Mutating an antibody Fv against a Synechococcus DUF2513 protein

A proline in a strand of the target, a DUF2513 domain-containing protein from an unclassified Synechococcus, lay where the antibody's heavy and light chains met, and both chains touched it. Every structure and outcome described here was computed, and none was measured.

The target sequence was: MFSDPFIDEQFIRKLLRDINERRNDLPLHDRKIWPDAPDKILDHLQIIIDHNLIEGALIPFRGERTICIDKITWQGEEVLNRSS

The starting Fv was: VH: QVQLTESGPGLVAPSQSLSITCTVSGFSRKINNDHWVRQPPGKGLEWLVVIDFEDEESYNSALKSRLSISKDNSKSQVFLKMNSLQTDDTAMYYCAREAANVYWGQGTTLTVSS VL: DIELTQSPATLSVTPGDSVSLSCRASQSVGNLLHWYQQKSHESPRLLIKYASQLASGIPSRFSGSGSGTDFTLSINSVETEDFGMYFCQQVHEYPYTFGGGTKLEIK

Antibody residues carry the prefix H: (heavy) or L: (light) and are numbered sequentially along each chain; target residues have no prefix. The proline, Pro60, rested against H:Glu98, L:Tyr50 and L:Val91, with its backbone hydrogen-bonded to H:Asn33. CDR-H1 covered Pro27, Leu28 and Cys68, while CDR-H2 faced His29, Lys32, Phe61 and Arg62. Each variant was made from, and compared with, the best design so far, called the parent sequence.

1. H:Phe53→Glu replaced a CDR-H2 ring that lay against His29, Phe61 and Cys68, and L:Leu32→Tyr changed a CDR-L1 residue that grazed Leu58. Predicted affinity fell sharply. No reliable pose emerged, so the new contacts were unknown, but putting a carboxylate against a largely nonpolar patch was a plausible cause.

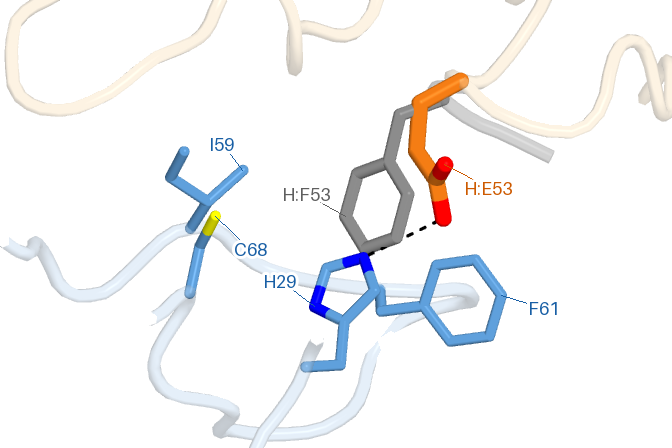
H:Phe53→Glu is shown with the old side chain gray, the new one orange, and target residues His29, Ile59, Phe61 and Cys68 blue. In every panel, a dashed line is a polar contact in that particular model; the discussion ignores those that don't recur across predictions.

2. H:Arg29→His and H:Ile31→Leu in CDR-H1 came with L:Asn31→Asp and L:His92→Tyr. The arginine had formed salt bridges with Glu55 and Asp70, and the isoleucine had covered Pro27, Leu28 and Cys68. L:Asn31 had no steady partner, and L:His92 in CDR-L3 brushed Gly63 and Glu64. The variant was superior by the score and became the parent sequence. H:His29 gave up the salt bridges and H:Leu31 kept the packing, while L:Asp31 paired with Arg65 and L:Tyr92 lay against Gly63, hydrogen-bonding backbone to backbone. The light-chain gains may have outweighed the lost bridges, though no mutation was isolated.

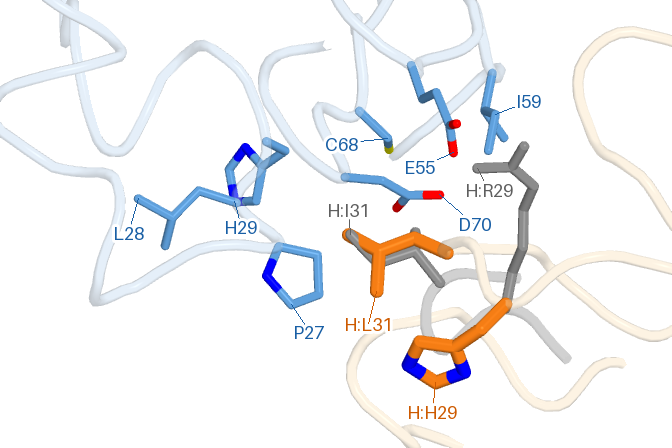
H:Ile31→Leu and H:Arg29→His are shown with Pro27, Leu28, Glu55, Cys68 and Asp70.

3. H:Leu31→Asn altered the residue covering Pro27, Leu28 and Cys68, and L:Tyr50→Leu removed a CDR-L2 ring that met Leu58 and Pro60 and hydrogen-bonded to the Leu58 backbone. With them came H:Ala100→Leu, near Ala57 and Leu58, and L:Leu32→Phe, against Gly63 and Glu64. The result was far inferior by the score. H:Asn31 bonded to Asp70 but left Pro27 and Leu28, and L:Leu50 kept only its packing with Leu58. These losses probably outweighed the added contacts of L:Phe32 and H:Leu100.

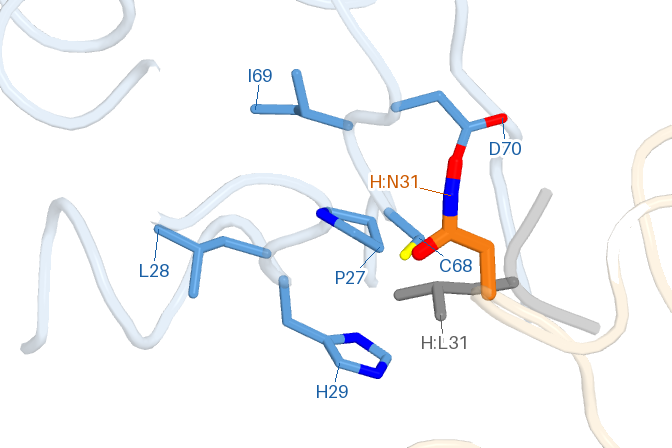
H:Leu31→Asn is shown among Pro27, Leu28, Cys68 and Asp70.

4. H:Asp52→Glu and H:Phe53→Tyr changed two neighbours of Phe61, the second also touching His29, Ile59 and Cys68. L:Tyr50→Phe, over Leu58 and Pro60, and L:Tyr92→Lys, beside Gly63, accompanied them. Predicted affinity fell. H:Glu52 gained a salt bridge with Arg62, but H:Tyr53 retained only His29, now with a hydrogen bond, and H:Glu54 lost its own bond to that histidine. The added hydroxyl may have disturbed the seating of CDR-H2.

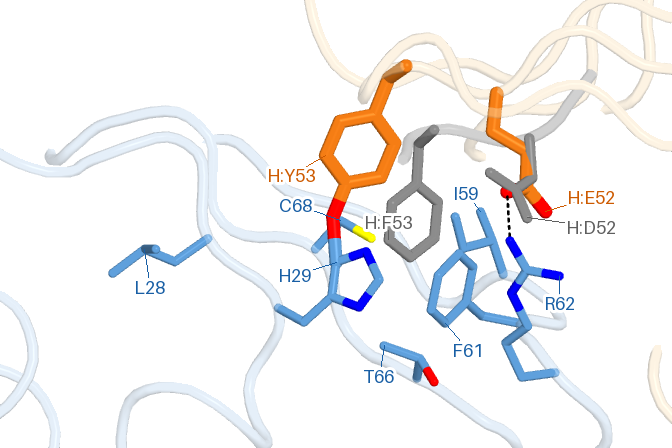
H:Phe53→Tyr and H:Asp52→Glu appear with His29, Phe61, Arg62 and Cys68.

5. L:Tyr50→Phe, removing the hydroxyl from the ring at Leu58 and Pro60, was paired with H:Ala100→Pro in CDR-H3, where alanine skimmed Ala57 and Leu58. Predicted affinity was essentially unchanged, and the parent sequence stayed. L:Phe50 lost the hydrogen bond but contacted Leu58, Ile59, Pro60 and Arg65, and H:Pro100 met Ala57. The bond seemed dispensable, or else the extra packing compensated for it.

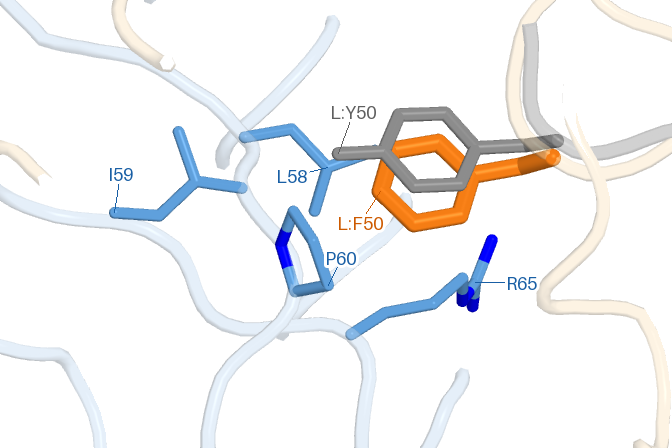
L:Tyr50→Phe is drawn beside Leu58, Ile59, Pro60 and Arg65.

6. H:Phe53→Leu shrank the side chain against His29, Ile59, Phe61 and Cys68, and L:Tyr92→Thr replaced the residue bonded to Gly63. Predicted affinity rose, and both mutations were carried forward. H:Leu53 kept His29 and Phe61, L:Thr92 only grazed Gly63, and H:Glu54 gained packing with His29. The mutated residues' own contacts did not explain the rise; perhaps leucine let the neighbouring glutamate settle closer.

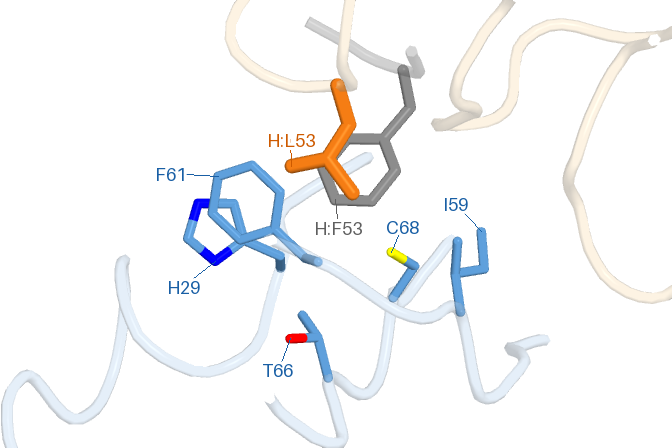
H:Phe53→Leu is shown with His29, Ile59, Phe61 and Cys68.

7. H:Ala99→Val enlarged a CDR-H3 residue in light contact with Leu58 and Ile59, while L:Gln53→Thr changed a CDR-L2 residue with no lasting target contact. The pair proved inferior by the score. The valine remained at the margin of the target and the threonine stayed clear of it, so the contacts offered no explanation.

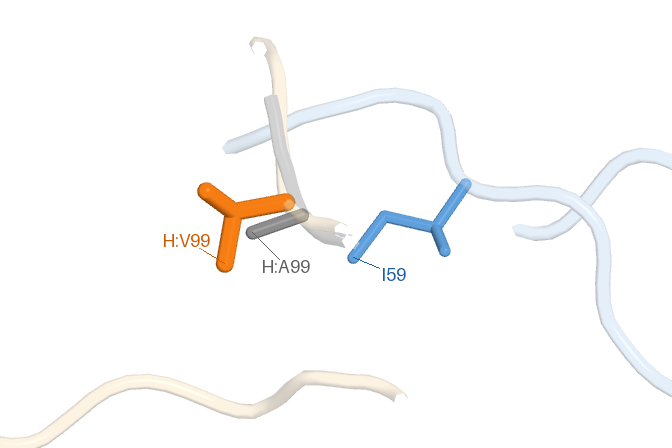
H:Ala99→Val appears next to Ile59.

8. L:Thr92→Tyr restored the ring where threonine brushed Gly63, alongside H:Ser28→Thr, outside the contact surface. Predicted affinity fell. L:Tyr92 recovered its packing and backbone hydrogen bond with Gly63, and H:Thr28 found no partner. The added contacts evidently did not ensure a better design, and the cost could not be assigned to either mutation.

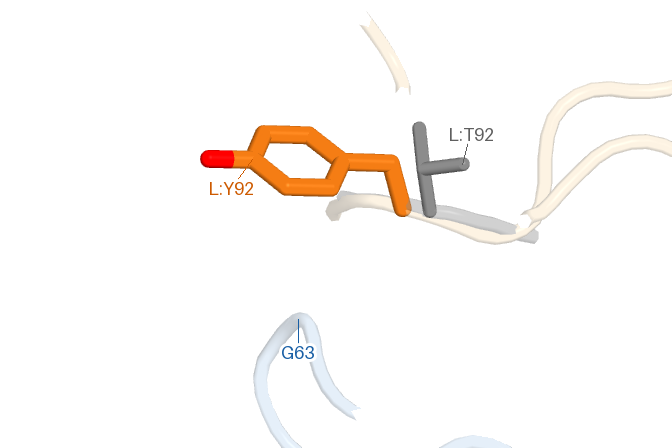
L:Thr92→Tyr is drawn with Gly63.

9. H:Leu31→Ile moved the branch point of the side chain on Pro27, Leu28, His29 and Cys68. H:Glu54→Leu removed an acid that hydrogen-bonded to His29, bridged to Lys32 and lay against Phe61. This variant was far inferior by the score and could not be placed reliably on the target. Since isoleucine had fitted in the starting design, loss of the glutamate's polar partnerships was the likelier cause.

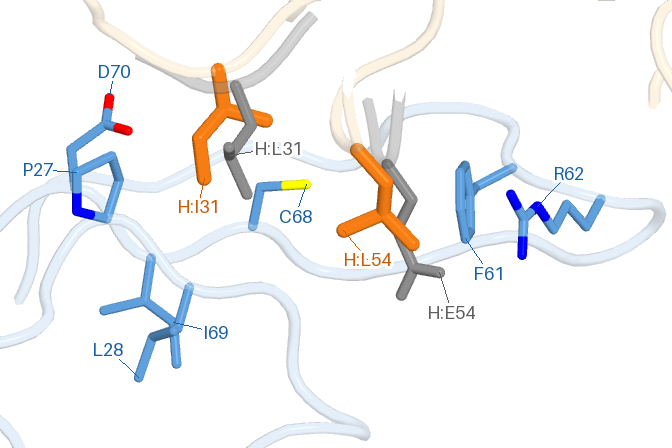
H:Leu31→Ile and H:Glu54→Leu are shown with Pro27, Leu28, Phe61, Arg62 and Cys68.

10. H:Lys30→Phe replaced a contact with Asp70, and H:Leu53→Thr one with His29 and Phe61. H:Asn32→Phe and L:Tyr96→Phe changed residues that just reached Ile59 and Pro60, respectively. Predicted affinity fell steeply. H:Phe30 shifted to Pro27, and the other new rings had no steady contact. H:Thr53 bonded to His29 but left Phe61, while H:Glu54 lost His29. As in variant 4, a hydroxyl at H:53 may have competed for the histidine.

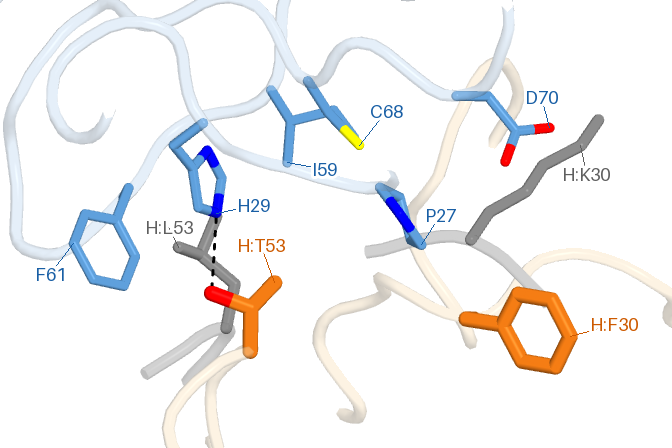
H:Leu53→Thr and H:Lys30→Phe appear with Pro27, His29, Phe61 and Asp70.

11. L:Tyr50→Pro and L:Val91→Thr changed two residues flanking Pro60, the tyrosine also holding Leu58. H:Ala99→Met, near Leu58 and Ile59, and L:Leu32→Ile, near Gly63, completed the set. By the score it was far inferior. L:Pro50 had no stable contact, L:Thr91 traded Pro60 for a backbone bond with Gly63, and H:Glu54 lost its bridge to Lys32. Stripping nonpolar cover from Pro60 probably contributed.

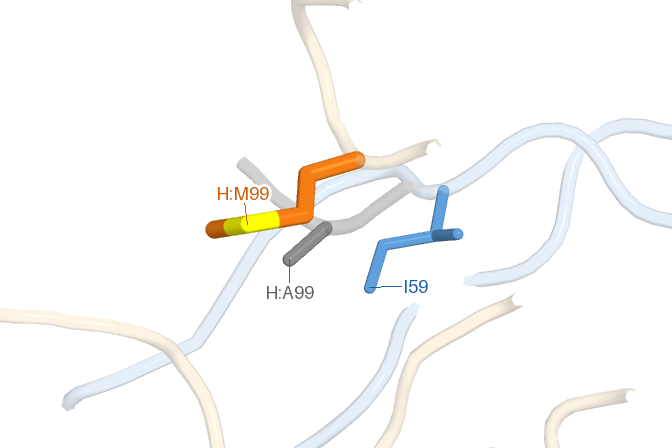
H:Ala99→Met is shown beside Ile59.

12. L:Thr92→Tyr returned with H:Asn32→His, at positions that lightly touched Gly63 and Ile59, respectively. Predicted affinity held about level, and the parent sequence was retained. Both new residues made the same glancing contacts as the old. Tyrosine thus appeared tolerable at L:92, which cautioned against blaming it alone for variant 8.

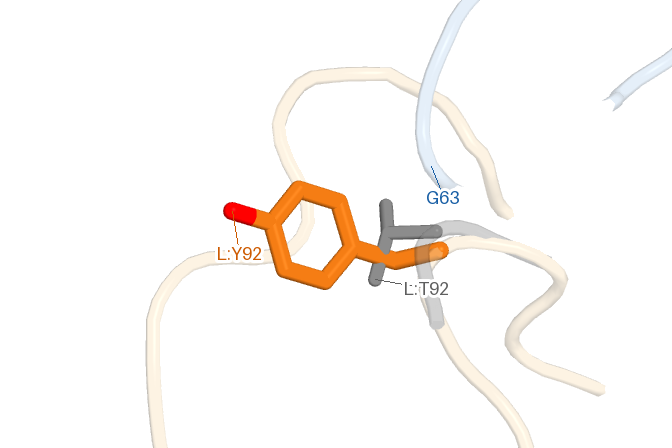
L:Thr92→Tyr appears alongside Gly63.

13. H:Leu31→Tyr and H:Leu53→Tyr enlarged both leucines around His29, the first also on Pro27, Leu28 and Cys68, the second on Phe61. A large fall in predicted affinity followed. The tyrosines kept those partners, but H:Glu54 lost its hydrogen bond and packing with His29. The bulkier rings may have crowded the glutamate away.

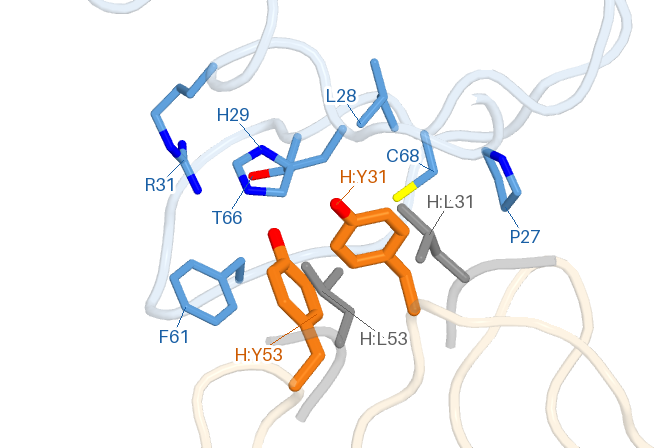
H:Leu31→Tyr and H:Leu53→Tyr are drawn with Pro27, Leu28, His29, Phe61 and Cys68.

14. H:Glu56→Asp shortened the CDR-H2 acid paired with Arg62, and L:Thr92→Ile made the residue grazing Gly63 nonpolar. Superior by the score, this variant became the parent sequence. H:Asp56 preserved the salt bridge, L:Ile92 settled against Gly63, and L:Tyr50 now reached Arg65. A less flexible acid or better cover of the exposed glycine could each have helped.

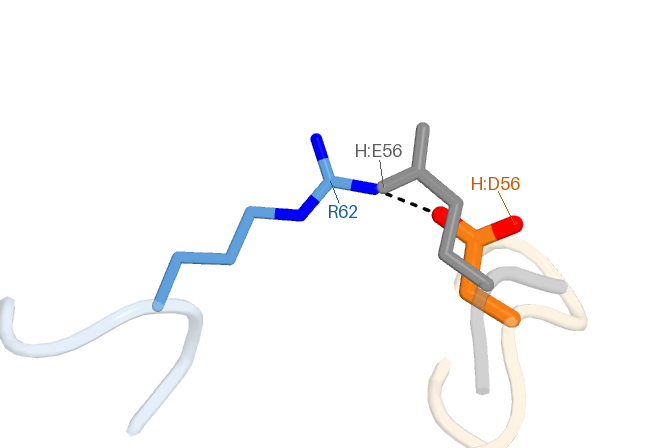
H:Glu56→Asp is shown with Arg62.

15. H:Lys30→Glu reversed the charge beside Asp70, and L:Tyr96→Gly removed a CDR-L3 ring at the edge of Pro60. Predicted affinity fell a long way. H:Glu30 stayed against Asp70, placing like charges together, and L:Gly96 had no steady contact. Repulsion was a plausible cause, as was a looser CDR-L3 without its ring.

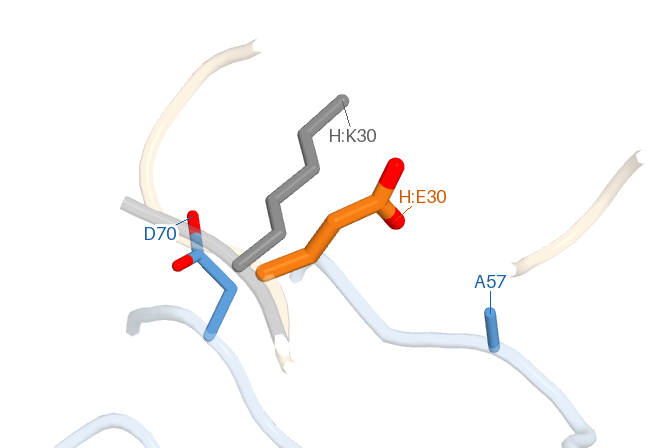
H:Lys30→Glu appears with Ala57 and Asp70.

16. H:Leu53→Asp put a charge at the contact with His29 and Phe61, and H:Asp56→Lys reversed the one paired with Arg62. L:Tyr50→Ile replaced the ring on Leu58, Pro60 and Arg65, and L:Tyr96→Arg the one skimming Pro60. The combination was far inferior by the score and gave no trustworthy pose. Lysine facing arginine, an acid on a nonpolar patch and lost aromatic packing were all possible reasons.

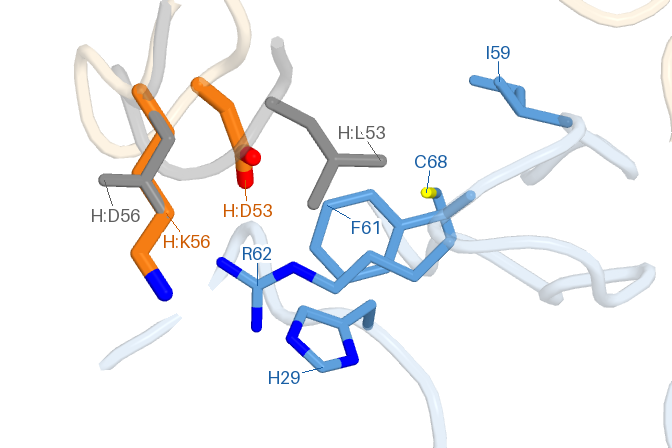
H:Leu53→Asp and H:Asp56→Lys are overlaid on the parent's pose, with His29, Phe61 and Arg62.

17. H:Lys30→Arg and H:Asn32→Ile changed residues against Asp70 and near Ile59, while L:Val91→Pro and L:Ile92→Val changed those resting on Pro60 and Gly63. Predicted affinity fell. L:Pro91 kept Pro60 and H:Ile32 remained peripheral, but H:Arg30 and L:Val92 made only faint contacts. Looser packing at Asp70 and Gly63 may have accounted for the decline.

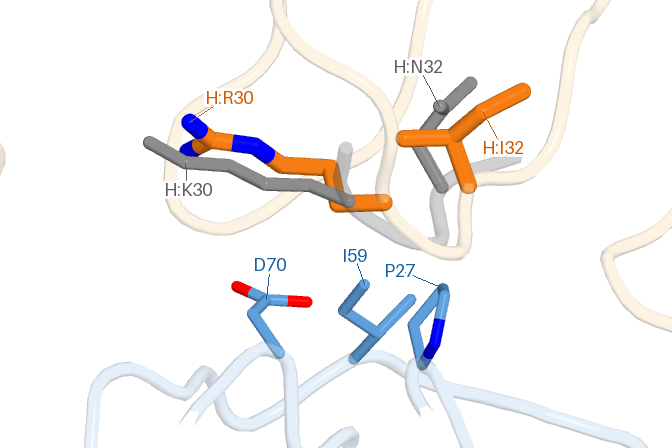
H:Lys30→Arg and H:Asn32→Ile are shown with Pro27, Ile59 and Asp70.

18. H:Leu31→Val shortened the side chain on Pro27, Leu28, His29 and Cys68, and H:Asp56→Ser removed a charge paired with Arg62. L:Tyr50→Lys replaced the ring on Leu58, Pro60 and Arg65, and L:Ile92→Phe enlarged the residue on Gly63. The variant came out far inferior by the score. Without a dependable pose, the lost salt bridge and a lysine near Arg65 could only be suspected.

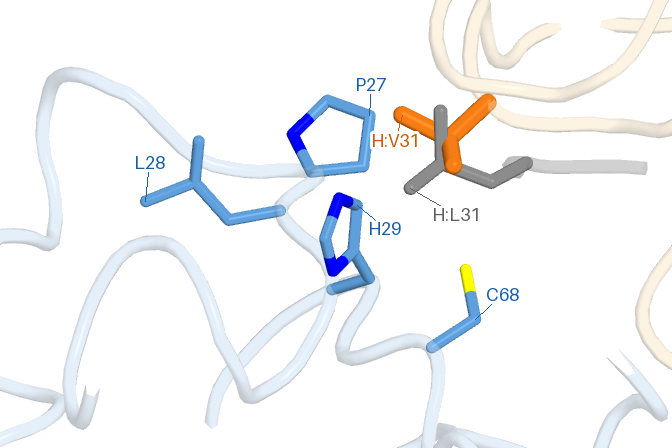
H:Leu31→Val is drawn among Pro27, Leu28, His29 and Cys68.

The best design overall was variant 14, which was far superior to the start by the score and had a confidently predicted interface. It carried H:Arg29→His, H:Ile31→Leu, H:Phe53→Leu, H:Glu56→Asp, L:Asn31→Asp and L:His92→Ile.

Its sequence was: VH: QVQLTESGPGLVAPSQSLSITCTVSGFSHKLNNDHWVRQPPGKGLEWLVVIDLEDDESYNSALKSRLSISKDNSKSQVFLKMNSLQTDDTAMYYCAREAANVYWGQGTTLTVSS VL: DIELTQSPATLSVTPGDSVSLSCRASQSVGDLLHWYQQKSHESPRLLIKYASQLASGIPSRFSGSGSGTDFTLSINSVETEDFGMYFCQQVIEYPYTFGGGTKLEIK

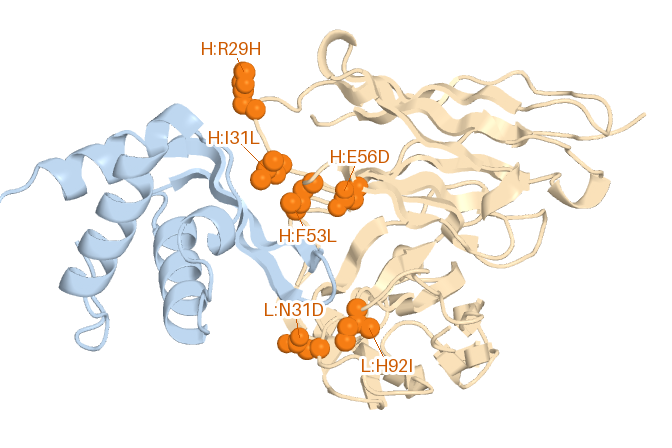
The whole final complex is shown with the target pale blue, the antibody pale orange, and side chains that differ from the start as orange spheres.

For this target, the predictions favored medium-sized nonpolar side chains at H:31 and H:53, with leucines covering the patch formed by Pro27, Leu28, His29, Phe61 and Cys68. They also favored acids facing the basic residues around it: H:Glu54 at Lys32 and Arg62, H:Asp56 at Arg62, and L:Asp31 at Arg65. The hydrogen bond from H:Glu54 to His29 looked especially worth preserving, since every variant that lost it was inferior by the score. Around Pro60, the preferred arrangement kept an aromatic ring at L:50, packing from L:Val91 and H:Glu98, and the bond from H:Asn33 to the backbone. L:Ile92 at Gly63 and H:Lys30 at Asp70 completed the rim.

The predictions disfavored variants with acidic or hydroxyl-bearing side chains at H:53, asparagine or tyrosine at H:31, no acid at H:54 or H:56, an acid beside Asp70, or a nonaromatic residue at L:50. Because mutations always came in groups, each of these preferences remained an inference from combined changes.